# Mutating a nanobody against the translation repressor RelE

The target is the translation repressor RelE from Gallibacterium anatis.

Target sequence: MAKFNLNAKNSFKRDAKKNLDLFFTAEWLEVINCLVNRISMPDKYCDHQLKGKLKVFRKCHVRPDLLLVYSVNEKLKQIELIRLASHSDLF

Starting nanobody, numbered sequentially along the chain: EVQLVESGGGLVQTGDSLRLSCAASGSLSSDYWMAWFRQAPGKQRELVARVDDDLITKYADFAKVRFTISRDTAKQTVYLQMSSLRPEDTAVYYCAVVDNFIAYWGQGTQVTVSS

All structures and binding outcomes described here are computational predictions, not measurements.

## Round 1: S29F

S29F replaces a small polar serine in the binder's CDR1 with phenylalanine, and the variant outperforms the starting design in silico. Neither side chain keeps a steady contact with the target. A hydrogen bond appears elsewhere, between binder N100 and the backbone of target L6, but the contacts at position 29 do not explain the gain. S29F is carried forward.

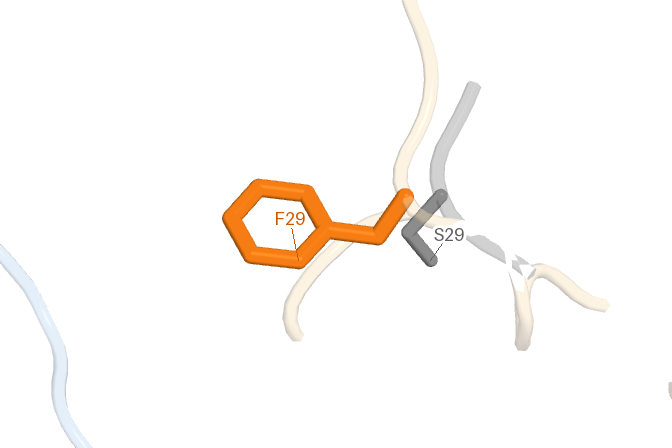
S29F is shown with the old side chain in gray and the new one in orange, with no target residue (blue in close-ups) near enough to be drawn. These views use one predicted model apiece and draw its polar contacts as dashes; the discussion ignores those that don't recur across predictions.

## Round 2: D52S

With D52S in CDR2, the binder underperforms the best design so far by a wide margin in silico. The aspartate rests against target K17 and L20 and forms a salt bridge with the lysine. Serine, shorter and uncharged, only grazes L20, and binder D53 also loses its bridge to K17. A new contact between binder W33 and target F24 apparently cannot make up for the lost charge pairing, so D52 stays.

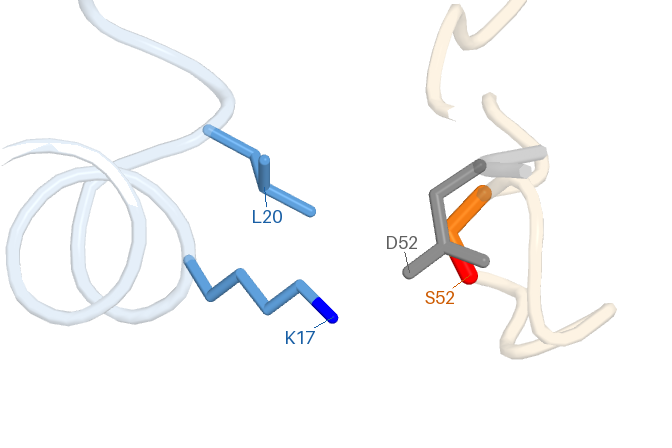
Binder mutation D52S is shown beside target K17 and L20.

## Round 3: D52I

D52I puts a branched hydrocarbon at the same position and underperforms heavily in silico. Isoleucine keeps the contact with target L20, and binder W33 again picks up target F24, but target K17 loses its salt bridges to binder positions 52, 53 and 54. Preserving the packing is therefore not enough. D52 probably helps hold the lysine where the neighboring aspartates can reach it.

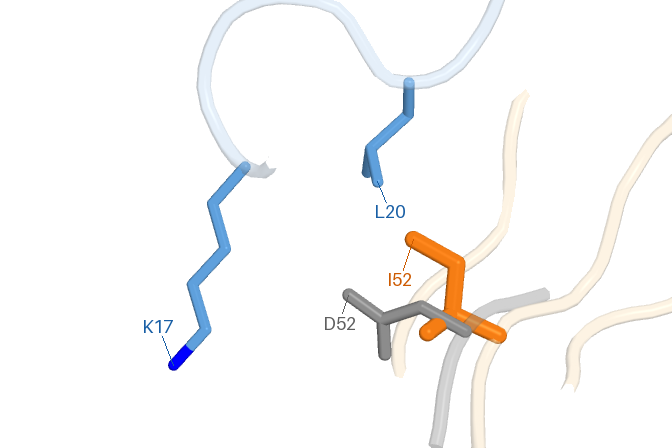
Target K17 and L20 accompany this view of binder mutation D52I.

## Round 4: R50Y

Exchanging a CDR2 arginine for tyrosine, R50Y, gives a variant that underperforms in silico. The arginine lies against target L20 and D21 and pairs its positive charge with the aspartate. Tyrosine retains only the L20 contact, and binder K58 loses its own bridge to D21. Although binder W33 gains a contact with target A16, the missing salt bridges seem to matter more, and R50 is kept.

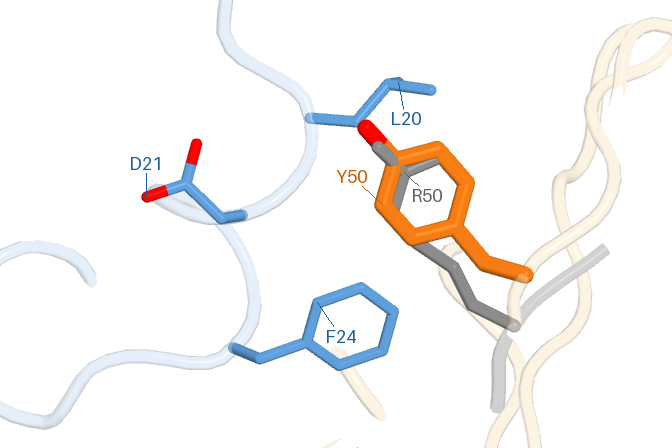
Binder mutation R50Y appears with target L20, D21 and F24.

## Round 5: D52R

D52R reverses the charge at binder position 52, and in silico it greatly underperforms the best design so far. Arginine still touches target L20, but it brings a positive charge close to target K17, and the bridges from binder D53 and D54 to that lysine disappear. Repulsion may contribute, though the loss of the acid is what the serine, isoleucine and arginine variants have in common.

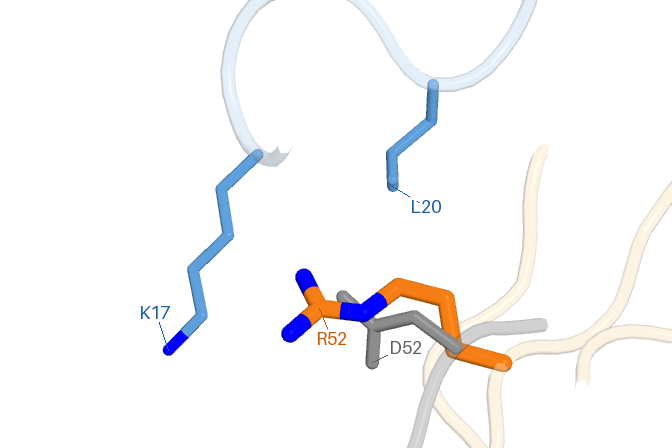
This close-up shows binder mutation D52R with target K17 and L20.

## Round 6: V98P

The CDR3 mutation V98P underperforms severely in silico. Valine sits against the rings of target F23 and F24, whereas the proline variant cannot be placed reliably on the target. Proline restricts the backbone and lacks an amide hydrogen, so it may distort the base of the loop. The binder keeps V98.

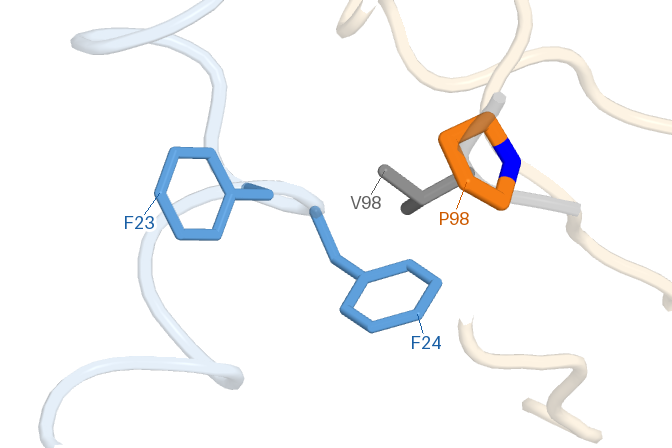
V98P is laid onto the earlier design's pose beside target F23 and F24.

## Round 7: F101W

F101W enlarges an aromatic side chain in CDR3, and the variant roughly matches the best design so far in silico. Phenylalanine contacts target A8, F12, A16 and F23, with a backbone hydrogen bond to target W28. Tryptophan keeps all of these and also reaches target L6, K13 and L81, while binder N100 loses its hydrogen bond to the L6 backbone. The site appears to have room for a larger ring, but wider contact brings no predicted advantage, and F101 stays.

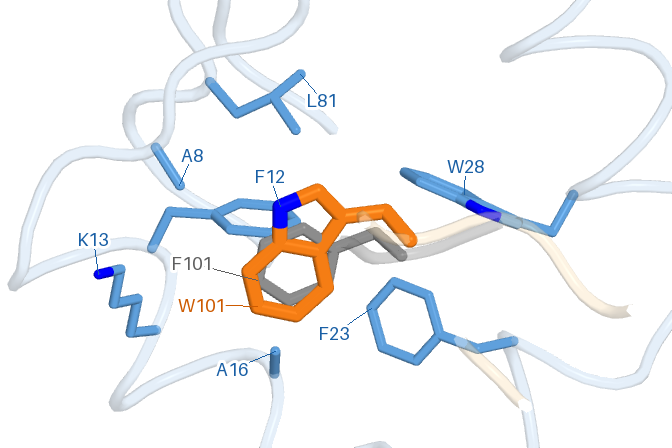
Binder mutation F101W is shown among target A8, F12, K13, A16, F23, W28 and L81.

## Round 8: A35R

A35R, in CDR1, underperforms by a large margin in silico. The alanine's methyl group touches target F24, and with arginine there, no dependable model of the complex emerges. A long, charged side chain probably cannot fit where a methyl group meets an aromatic ring. The mutation is dropped.

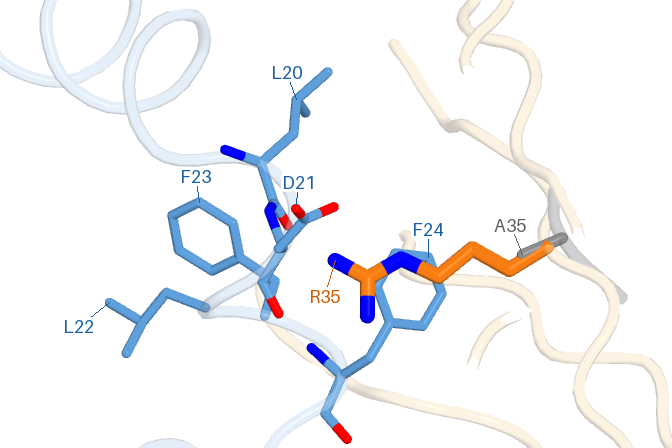
A35R is overlaid on the earlier design's pose, with target residues L20 through F24.

## Round 9: R50Q

When R50Q places a neutral amide in CDR2, the design underperforms sharply in silico. Glutamine still meets target L20 but cannot form a salt bridge with target D21. The bridges from binder K58 to D21 and from binder D52 to target K17 also vanish, while binder W33 gains target A16. These wider losses suggest that R50 helps align the whole charged patch, and it is retained.

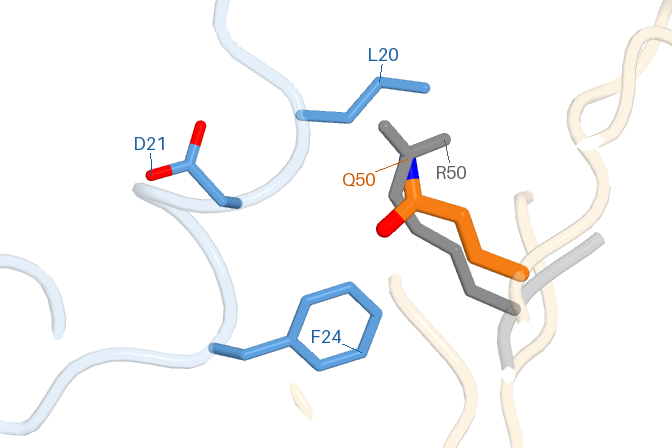
Target L20, D21 and F24 are drawn around binder mutation R50Q.

## Round 10: F101I

F101I trades the CDR3 ring for a branched aliphatic side chain and strongly underperforms in silico. Phenylalanine lies among target A8, F12, A16 and F23, but the isoleucine variant has no trustworthy placement from which to read contacts. Hydrophobic character alone seems insufficient here, and the mutation is set aside.

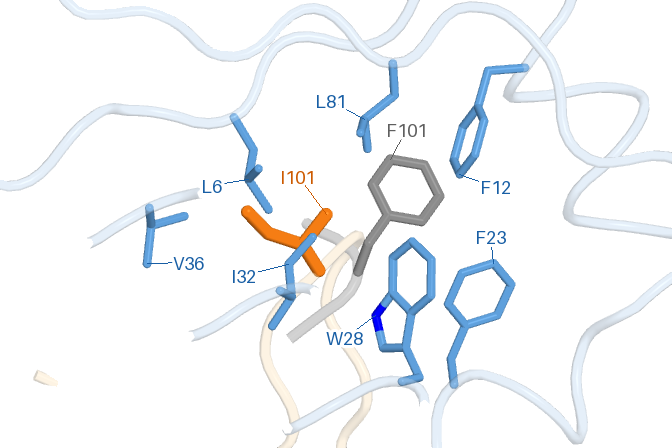
F101I is laid onto the earlier design's pose among target residues including F12, F23 and W28.

## Round 11: A103V

A103V adds a little bulk in CDR3, and the variant outperforms the best design so far in silico. Alanine only brushes target F23, while valine settles against target F24 and L29. Fuller contact with this nonpolar helical surface is the likely benefit, and it comes even though binder N100 loses its hydrogen bond to the backbone of target L6. A103V is carried forward with S29F.

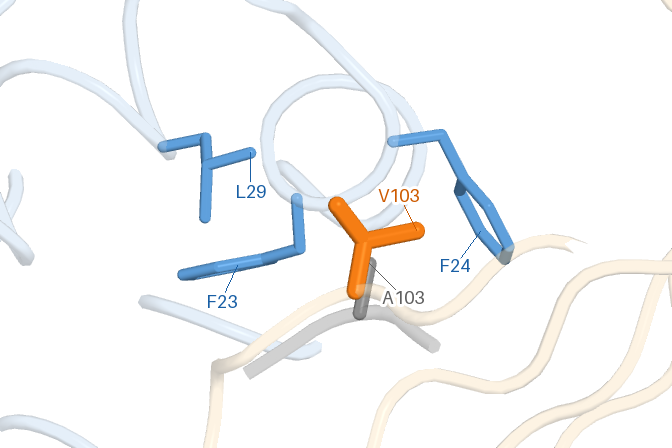
Binder mutation A103V appears beside target F23, F24 and L29.

## Round 12: F101L

In silico, the CDR3 mutation F101L greatly underperforms the best design so far. In that design, phenylalanine touches target A8, F12, A16, F23 and W28 and keeps its backbone hydrogen bond to W28. The leucine variant yields no reliable bound arrangement. As with isoleucine, the smaller aliphatic group probably cannot reproduce the flat face that a ring offers to aromatic neighbors.

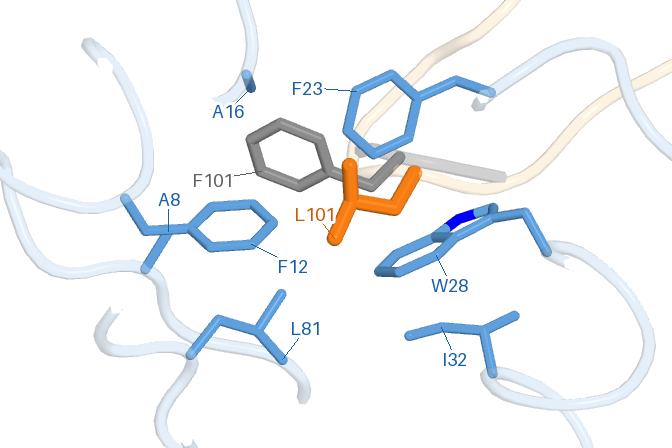
F101L is superimposed on the earlier design's pose, with target residues including A8, F12, A16, F23 and W28.

## Round 13: K58N

K58N shortens and neutralizes a CDR2 side chain, and the result underperforms heavily in silico. Lysine forms a salt bridge with target D21, and with asparagine the binder's position becomes uncertain. Asparagine has neither the charge nor the reach of lysine, which suggests that binder R50 alone is not a sufficient partner for D21. K58 stays.

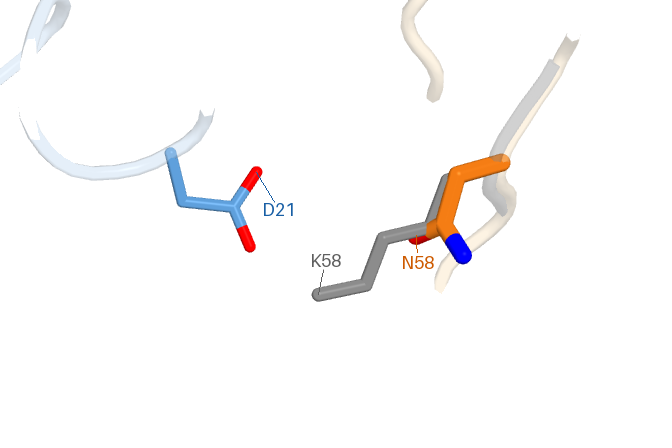
K58N is laid onto the earlier design's pose next to target D21.

## Round 14: R50K

R50K exchanges one positive CDR2 residue for another and underperforms by a wide margin in silico. Arginine touches target L20 and bridges to target D21, whereas the lysine variant gives no dependable complex. Charge is apparently only part of the requirement. Arginine's flat guanidinium group may supply a reach and hydrogen-bonding geometry that lysine, glutamine and tyrosine lack.

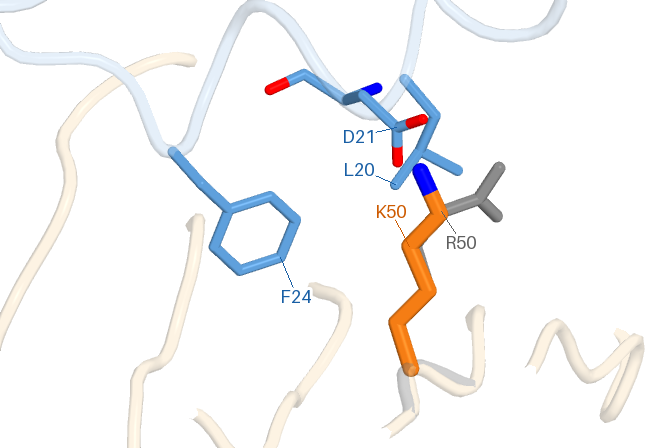
R50K is overlaid on the earlier design's pose with target L20, D21 and F24.

## Round 15: V103F

With V103F in CDR3, the design underperforms severely in silico. Valine fits against target F24 and L29, but the phenylalanine variant cannot be positioned with confidence. Taken with the alanine result, this suggests a shallow space that rewards a small branched group and cannot accommodate a ring. V103 is kept.

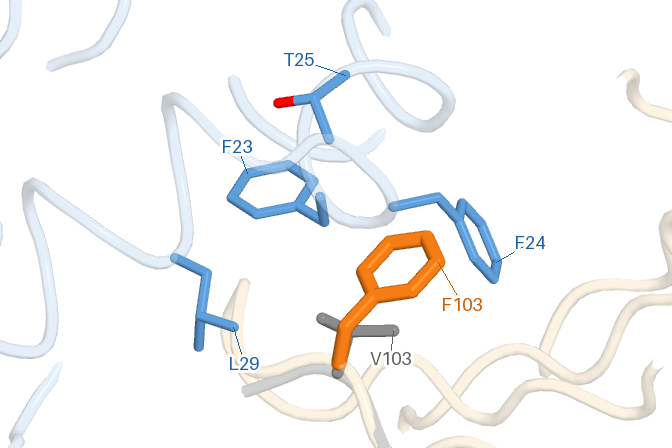
V103F is shown on the earlier design's pose beside target F23, F24, T25 and L29.

## Round 16: F101V

F101V puts a small branched residue in CDR3 and strongly underperforms in silico. No reliable placement is found for the variant. Valine is probably too short to span the surface that phenylalanine covers, from target A8 and F12 to F23 and W28. Like isoleucine and leucine, it lacks a ring, and it is not adopted.

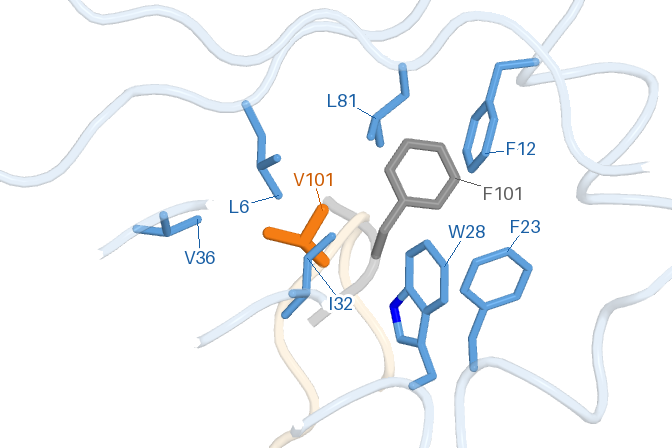
F101V is laid onto the earlier design's pose among target residues including L6, F12, F23 and W28.

## Round 17: F101Y

F101Y adds a hydroxyl to the CDR3 ring, and the variant outperforms the best design so far in silico. Tyrosine keeps the contacts with target A8, F12, F23 and W28, along with the backbone hydrogen bond to W28, and no longer touches target A16. The ring probably preserves the fit, but no new bond from the hydroxyl appears, so the contacts leave the gain unexplained. F101Y is carried forward.

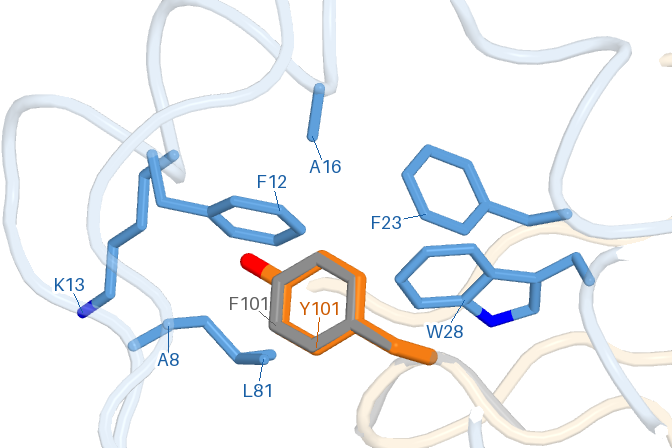
Binder mutation F101Y appears among target A8, F12, K13, A16, F23, W28 and L81.

## The resulting design

The best design overall combines S29F, A103V and F101Y. It outperforms the starting nanobody by a large margin in silico, and its interface is predicted with confidence.

Final sequence: EVQLVESGGGLVQTGDSLRLSCAASGSLFSDYWMAWFRQAPGKQRELVARVDDDLITKYADFAKVRFTISRDTAKQTVYLQMSSLRPEDTAVYYCAVVDNYIVYWGQGTQVTVSS

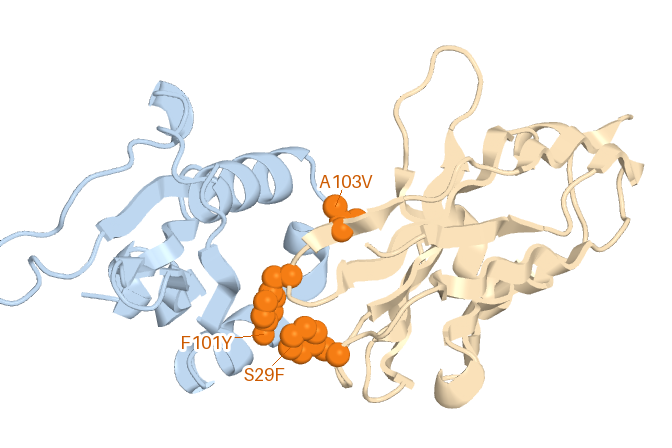
The whole final complex is shown with the target in pale blue, the binder in pale orange and the side chains changed by S29F, A103V and F101Y as orange spheres.

## What this target wants from a binder

The predictions favor a close nonpolar fit beside a patch of matched charges. Binder position 101 needs an aromatic ring facing target A8, F12, F23 and W28. Tyrosine improves on phenylalanine, and tryptophan is about level with phenylalanine. Around target F23 and F24, the modelled interface rests on binder W33, A35, F37, A96, V98 and V103, although W33, F37 and A96 are untested by mutation. Valine is the preferred size at position 103, where it also reaches target L29. Phenylalanine at binder position 29 is favored too, without any steady contact of its own.

In CDR2, the predictions favor aspartate at position 52, joining D53 and D54 around target K17, and arginine at 50 with lysine at 58 opposite target D21.

They argue against neutralizing binder positions 50, 52 or 58, reversing the charge at 52, or even substituting lysine at 50. They also disfavor aliphatic residues at 101, proline at 98, arginine at 35 and a bulky ring at 103.